# Substitutions in a nanobody against a Pectobacterium HEAT repeat protein

The target, a HEAT repeat domain-containing protein from Pectobacterium, is represented by this sequence: MKNNKEIMEKFDSLCYDEKIEFLADFQENLDLDIANFLMEVSLNRRNDDELRIEAIKVIGLYKGQYDDREIKGKLFSIVFSEDEDDEVKVYVLNTLSFLDLDGKDIELAKKIINSNEYILVREAAFSLVSNNKNIPEARDVLFSLKDDEVFGKSAQRELN

The starting binder is a 125-residue nanobody: QVQLVESGGGSVQAGGSLRLSCAASGSLAFVNAMGWFRQAPGKEREGVAALRISDGDTYYANSVKGRFTVSLDNAKNTVYLQMNSLKPEDTALYYCAAGPVFLGFELGSRFRAYWGQGTQVTVSA

Backbone model:
Amino acid sequence: MKNNKEIMEKFDSLCYDEKIEFLADFQENLDLDIANFLMEVSLNRRNDDELRIEAIKVIGLYKGQYDDREIKGKLFSIVFSEDEDDEVKVYVLNTLSFLDLDGKDIELAKKIINSNEYILVREAAFSLVSNNKNIPEARDVLFSLKDDEVFGKSAQRELN
Amino acid sequence: QVQLVESGGGSVQAGGSLRLSCAASGSLAFVNAMGWFRQAPGKEREGVAALRISDGDTYYANSVKGRFTVSLDNAKNTVYLQMNSLKPEDTALYYCAAGPVFLGFELGSRFRAYWGQGTQVTVSA
């Protein structure tokens, strides 16, 4: 499959189970057009969460083949949605950790860590930060958490 | 798609040792935690040991601390459970699990996790 239109048309023609398999075994090149297409699959609440999650995972697995600046914003918008499923939020945060992050992204993750979100969503945001310690703001967040009741031991371990 | 293949189960006398293995294959990029769960007849499935893949941090159920050790061979994508000083109450079907998060044993209770088929461990008095 070499043509973006053909990839999109093929996907749209598949039944639900075939769509899942296509994304799980994704072997196409992922440029910005295909990334935006999968982002729309992920944003569409009429799709079951399993399909949305598979599309989100592909976006992360093919980092660097597209400019992810706008995609990152859309992914974060899913996490900040109050009515979104916690499992979707966890996979979105795990996907974001693969992308090209900057200090602004780390600040958004910090807000999630310190929020009233479900603890596993907060843990996923913590992992995003700890996996990106090359960014100075990520190390600052870890330092700020070293005495935290939930994350303190993990933060101290990551700083060593 | 993630496949988990357990091995190493069997029968042993109390005080003995066994080592379980779980080889993972497939699309592992979103597997951030692996662990071991067990289910004895008539009981609910319970967490035994778990490992965060990024830094090797581990978590153990109180009933197995000091006796069981979970470890990872990254080159083989294989997690191990070394079980020492086995007791009859350790008798159970042991499952390998893999998933996106690690905090205690939340790996497979609320979130979709990948599961192996299980390997039987029987400890006789």

Numbering runs sequentially along each chain, without an antibody numbering scheme. All structures here are computed, so read every effect on binding as a prediction, not a measurement.

The site is mostly helical. At the start, the binder's CDR1 sets F30 against a target patch that includes K57, L61 and F98, while D55 and D57 in CDR2 form salt bridges with target R157. CDR3 covers a stretch including target D86, E87, V90, Y91, Y118, L120 and E123. Each trial alters the working design, the best so far, and is compared with it.

## Trial 1: I to T at position 53, F to W at position 111

After these substitutions, the binder is predicted to bind more tightly, and both are carried forward. Position 53 in CDR2 has no stable target contact as either residue. In CDR3, W111 meets the same target residues as F111: D86, E87, V90, Y118 and L120. Its larger ring may cover them more fully. Elsewhere, binder S54 gains a hydrogen bond to target E158, and binder E106 loses one to target Y118. Neither substitution can be credited alone.

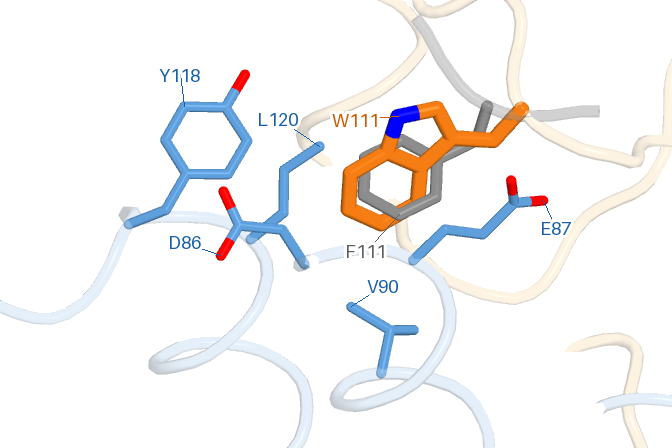
F to W at position 111 beside target D86, E87, V90, Y118 and L120, with the old side chain gray, the new one orange and the target residues blue. Throughout, dashed lines are the polar contacts of just the one model drawn; only those that persist from model to model count as bonds in the text.

## Trial 2: L to E at position 103

Modeled here is glutamate at position 103, and it appears to impair binding severely. Binder L103 rests against target I119 and E123, with a backbone hydrogen bond to E123. The variant cannot be placed reliably, but losing a nonpolar contact and bringing two carboxylates together are plausible costs.

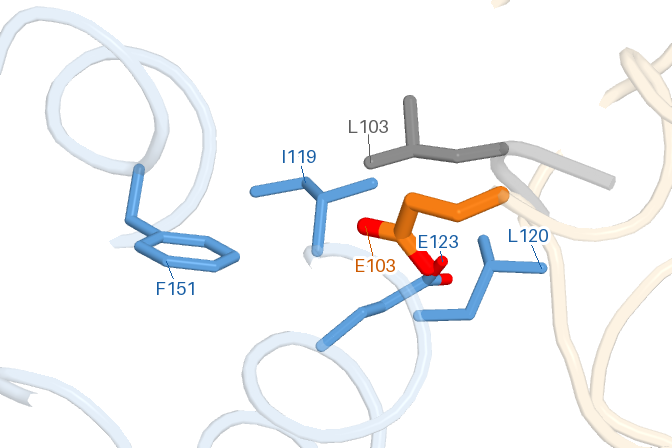
L to E at position 103, overlaid on the earlier pose, with target I119, L120, E123 and F151.

## Trial 3: P to E at position 100, L to I at position 103

The binder bearing this pair is predicted to stick far less well than the working design. Binder P100 lies against target V90 and Y91, and L103 against target I119 and E123. No dependable binding geometry emerges for the variant. Glutamate may suit proline's nonpolar surroundings poorly, although isoleucine's different branching could also contribute.

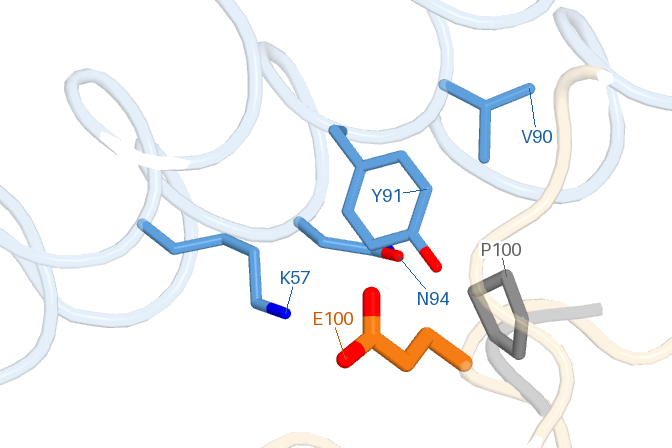
P to E at position 100, overlaid on the earlier pose, with target K57, V90, Y91 and N94.

## Trial 4: G to A at position 104

This substitution renders the binder more potent at binding in the model, and A104 joins the working design. Both glycine and alanine only graze target L120, so the contacts do not explain the gain. Alanine restricts the backbone more than glycine does and may steady CDR3.

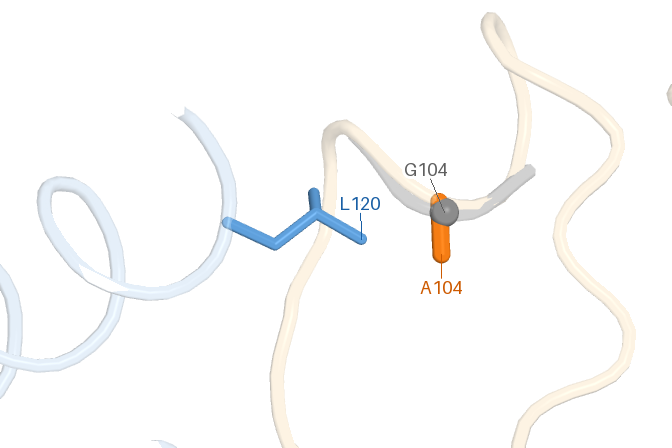
G to A at position 104 beside target L120.

## Trial 5: V to M at position 101

Relative to the working design, methionine weakens the predicted association. Binder V101 fits against target L120, E123 and A124. M101 reaches target V90 but loses A124, and the hydrogen bond from binder S54 to target E158 disappears. A longer side chain may sit less well in this space.

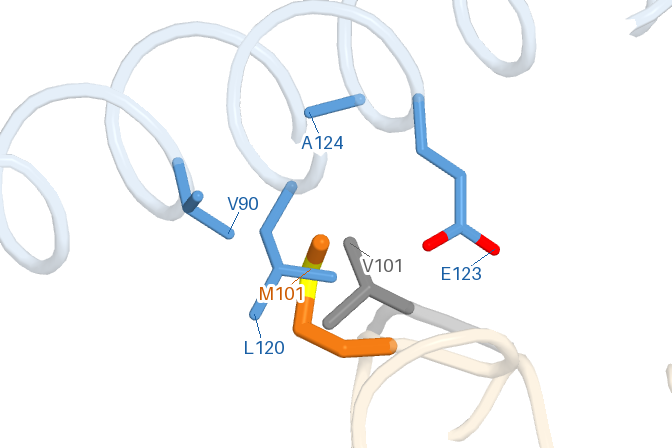
V to M at position 101 with target V90, L120, E123 and A124.

## Trial 6: Y to D at position 114

With aspartate at position 114, computed binding is about level, and the working design keeps tyrosine. Binder Y114, in CDR3, just brushes target K57, while D114 makes no lasting contact. An acid near a lysine evidently does not guarantee a salt bridge.

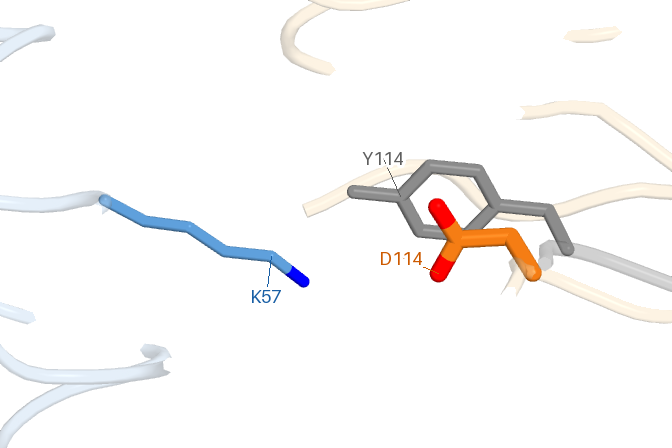
Y to D at position 114 near target K57.

## Trial 7: V to L at position 101

After this substitution, the binder is expected to bind much more loosely. Like methionine, L101 trades target A124 for V90 while keeping target L120 and E123. Hydrophobicity alone seems insufficient: valine is shorter than either and branches next to the backbone. The contacts do not show why leucine costs more than methionine.

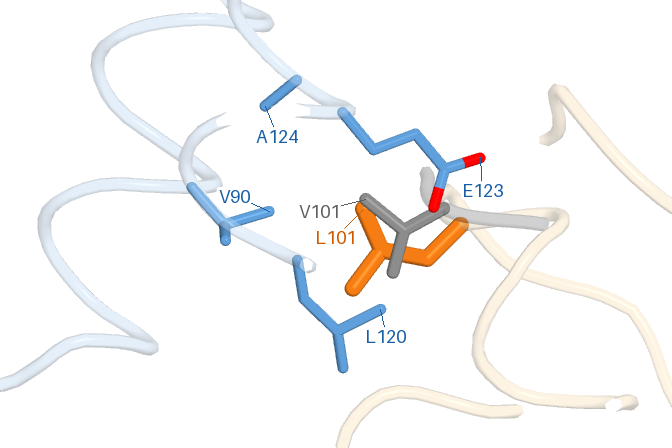
V to L at position 101 with target V90, L120, E123 and A124.

## Trial 8: D to T at position 55, R to Y at position 112

Modeled together, these substitutions appear to impair binding greatly. Binder D55 lies against target R157, near the like charge of E158. Binder R112 contacts target E50, forms a salt bridge with E87 and makes backbone hydrogen bonds to E87 and Y91. The variant's placement is uncertain. Tyrosine cannot supply the salt bridge, which may matter, but its effect is inseparable from that of T55.

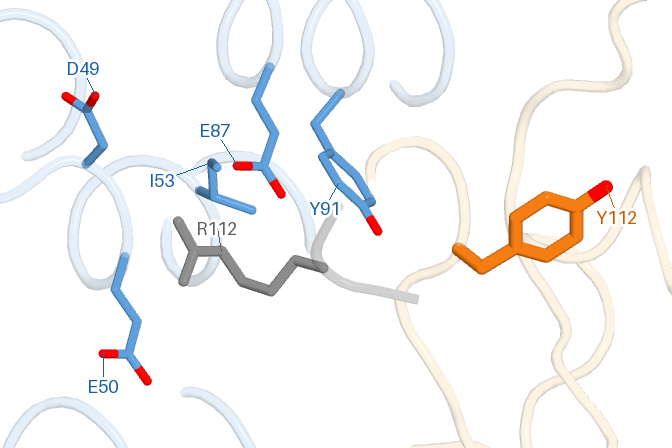
R to Y at position 112, overlaid on the earlier pose, with target D49, E50, I53, E87 and Y91.

## Trial 9: F to N at position 102

The binder bearing N102 is expected to stick much less well than the working design. Binder F102 makes a backbone hydrogen bond to target E123, which asparagine could in principle keep, yet the variant finds no convincing pose. The contacts leave this unexplained; the ring may help shape CDR3.

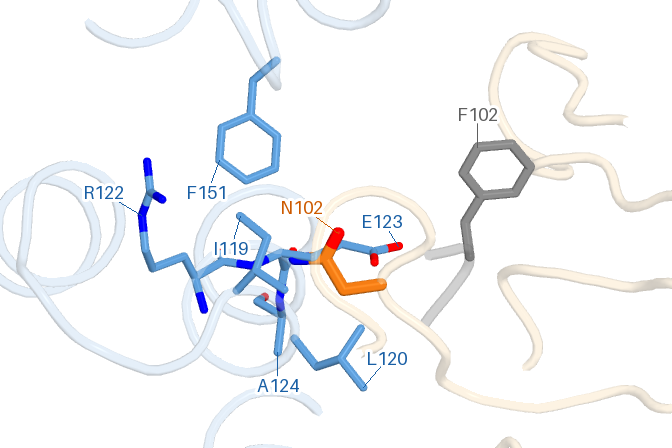
F to N at position 102, overlaid on the earlier pose, with target I119, L120, R122, E123, A124 and F151.

## Trial 10: F to L at position 105, W to L at position 111

These substitutions render the binder far less potent in predicted binding. Position 105 in CDR3 holds no regular target contact before or after. L111 retains target E87 but gives up D86, V90, Y118 and L120, all covered by tryptophan. That lost coverage is the likeliest cause, though L105 could affect the loop indirectly.

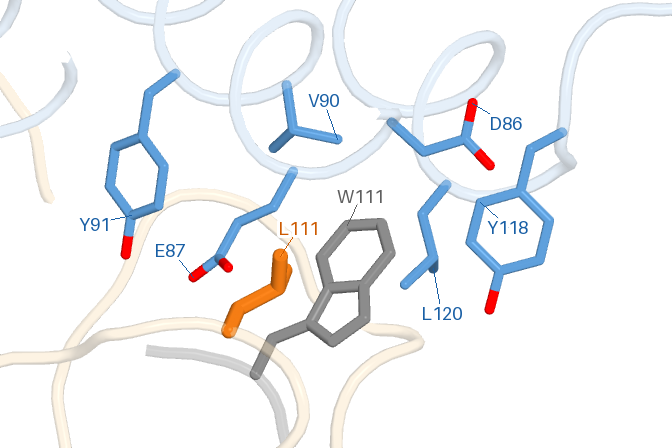
W to L at position 111 with target D86, E87, V90, Y91, Y118 and L120.

## Trial 11: L to F at position 107

Relative to the working design, phenylalanine weakens the modeled association. In CDR3, L107 leans on target L120, whereas F107 meets target I119 instead. Binder W111 also loses target D86, and binder A29 loses target F98, suggesting that the bulkier ring shifts the binder's seating.

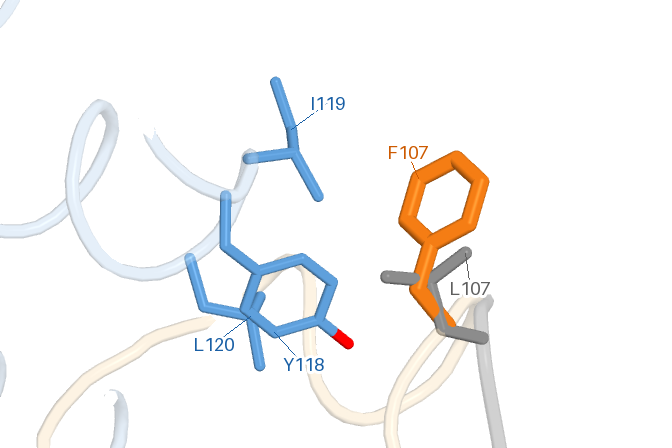
L to F at position 107 with target Y118, I119 and L120.

## Trial 12: R to S at position 52, P to Q at position 100

With this pair, predicted binding falls steeply. In the working design, binder R52 forms a salt bridge with target E123, and P100 nestles against target V90, Y91 and N94. The variant has no trustworthy pose. Serine removes the charge and glutamine frees a constrained backbone, so either could be responsible.

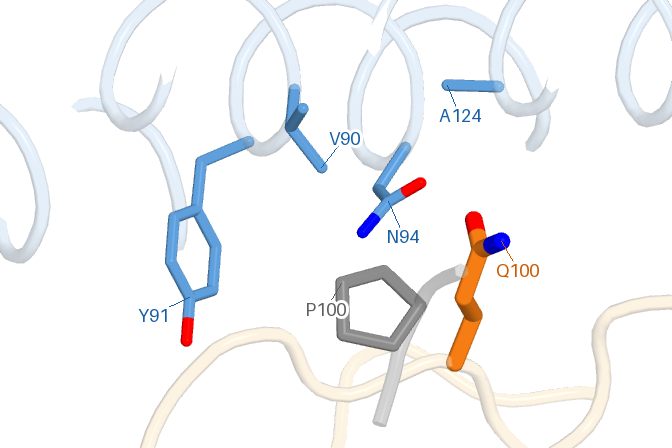
P to Q at position 100 with target V90, Y91, N94 and A124.

## Trial 13: P to I at position 100, V to G at position 101

After both substitutions, the binder is predicted to bind far more loosely. Binder P100 and V101 span the target surface from V90 and Y91 to L120 and A124. The model cannot settle where the variant sits. Isoleucine stays nonpolar but lacks proline's ring, and glycine has no side chain, so both rigidity and fit may suffer.

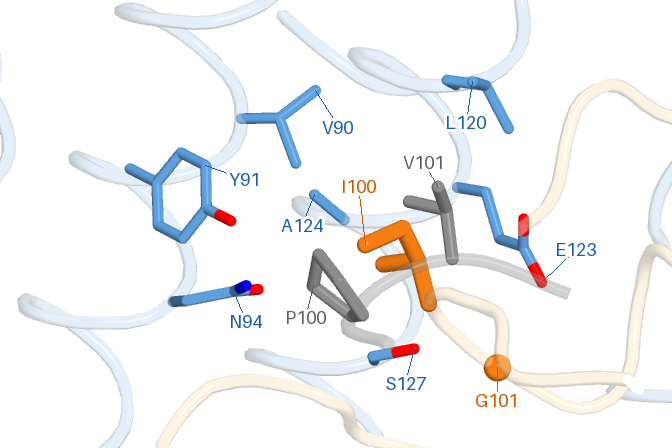
P to I at position 100 and V to G at position 101 with target V90, Y91, N94, L120, E123, A124 and S127.

## Trial 14: S to N at position 54, D to L at position 55

Modeling these CDR2 substitutions suggests that they impair binding. Binder S54 hydrogen-bonds to target E158, whereas N54 only skims target N131 and E158. L55 leaves target R157 for S154 and E158. Removing aspartate relieves a like-charge pairing with E158, but apparently too little to offset the other changes on this polar surface.

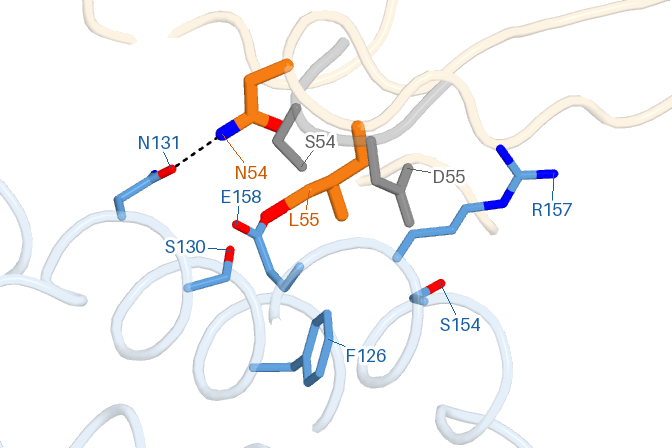
S to N at position 54 and D to L at position 55 with target F126, S130, N131, S154, R157 and E158.

## Trial 15: V to Y at position 101, F to R at position 102

The binder bearing this pair is computed to stick far less well than the working design. No reliable pose replaces the fit of binder V101 against target L120, E123 and A124 or the backbone bond from binder F102 to E123. Tyrosine may be too large, consistent with methionine and leucine at 101. The replacement of F102 may also contribute, even though arginine's charge complements target E123.

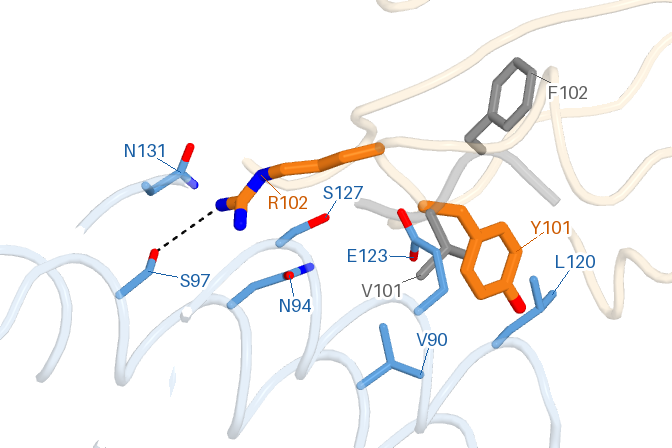
V to Y at position 101 and F to R at position 102 with target V90, N94, S97, L120, E123, S127 and N131.

## Trial 16: P to R at position 100

Arginine renders the binder much less potent at binding, according to the model. The variant's position on the target is unresolved. Because this substitution stands alone, it shows that replacing P100 can be costly by itself. A long, charged side chain probably cannot mimic the compact ring against target V90, Y91 and N94.

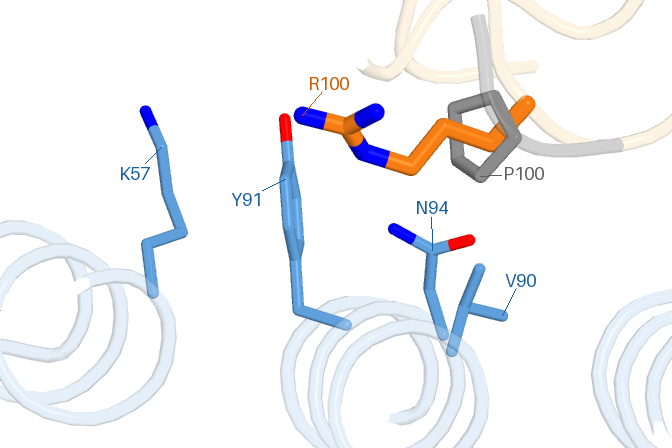
P to R at position 100, overlaid on the earlier pose, with target K57, V90, Y91 and N94.

## Trial 17: P to F at position 100, R to L at position 112

Relative to the working design, this pair weakens the predicted association. Binder F100 leaves target V90 and Y91, contacting target L93, N94, S97, A124, S127 and L128, with a backbone hydrogen bond to S127. Binder L112 loses arginine's salt bridge and backbone bonds and only grazes target Y91. The ring's new contacts may explain why the decline is milder than in the other variants at position 100.

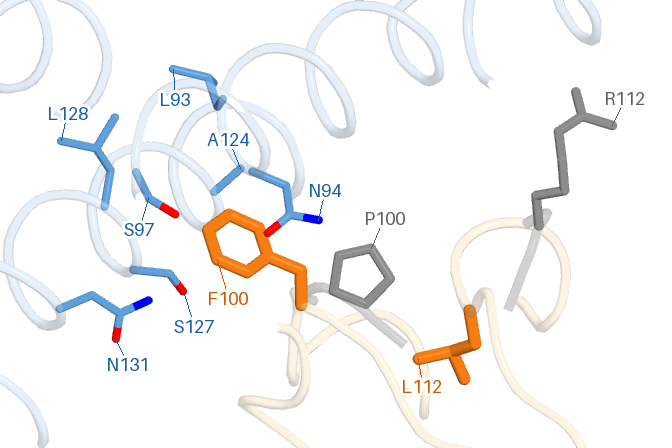
P to F at position 100 and R to L at position 112 with target L93, N94, S97, A124, S127, L128 and N131.

## Trial 18: L to H at position 103, S to M at position 109

With these substitutions, expected binding drops sharply. Binder H103 hydrogen-bonds to target E123 and touches L120, but loses leucine's contact with I119 and its backbone bond to E123. Position 109 in CDR3 remains at the fringe of target L120. Binder D55 gains a salt bridge with target R157, yet the poorer nonpolar fit at 103 may outweigh it. An effect of M109 cannot be excluded.

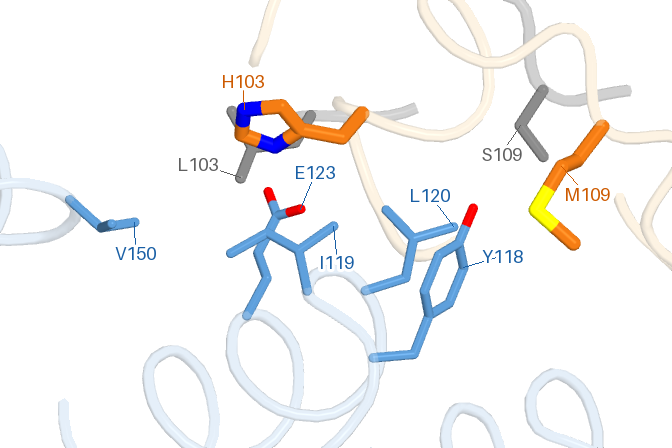
L to H at position 103 and S to M at position 109 with target Y118, I119, L120, E123 and V150.

## The final design

The best design overall comes from trial 4 and carries I to T at position 53, G to A at position 104 and F to W at position 111. It is predicted to bind far better than the start, with moderate confidence in its modeled interface.

Its sequence is: QVQLVESGGGSVQAGGSLRLSCAASGSLAFVNAMGWFRQAPGKEREGVAALRTSDGDTYYANSVKGRFTVSLDNAKNTVYLQMNSLKPEDTALYYCAAGPVFLAFELGSRWRAYWGQGTQVTVSA

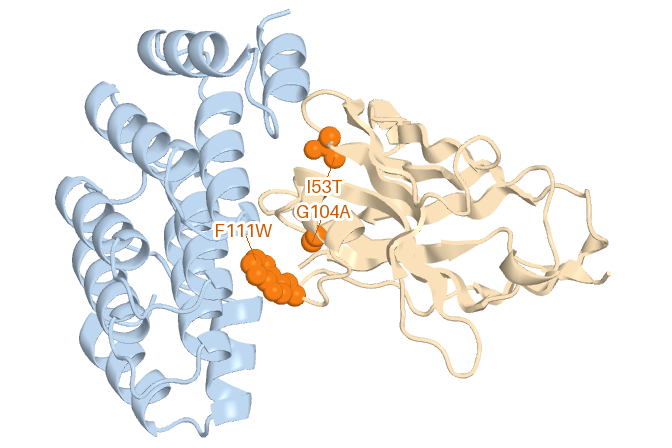
The whole final complex, with the target pale blue, the binder pale orange and the side chains that differ from the start as orange spheres.

## What the target wants from a binder

The predictions favor an interface carried mainly by CDR3, with closely fitted nonpolar side chains: proline at 100 against target V90 and Y91, valine at 101 against L120 and A124, leucine at 103 against I119, and leucine at 107 against L120. They also favor phenylalanine at 102 and alanine at 104, possibly for loop shape. A broad aromatic ring at 111 appears to suit the surface from target D86 to L120, though that position never changes alone.

Around this core, the favored design pairs binder R52 with target E123, R112 with E87, S54 with E158 and D55 with R157. Support for each comes only from combined substitutions. Binder A29 and F30 both contact target F98 but are untested.

The predictions argue against charge at 100, acid at 103, longer side chains at 101, a small polar residue at 102 and an aromatic ring at 107. Extra polar contacts are no assurance of improvement: a hydrogen bond from binder R52 to target S154 appears repeatedly in variants predicted to bind worse. The models favor preserving the fit of CDR3 over adding such bonds.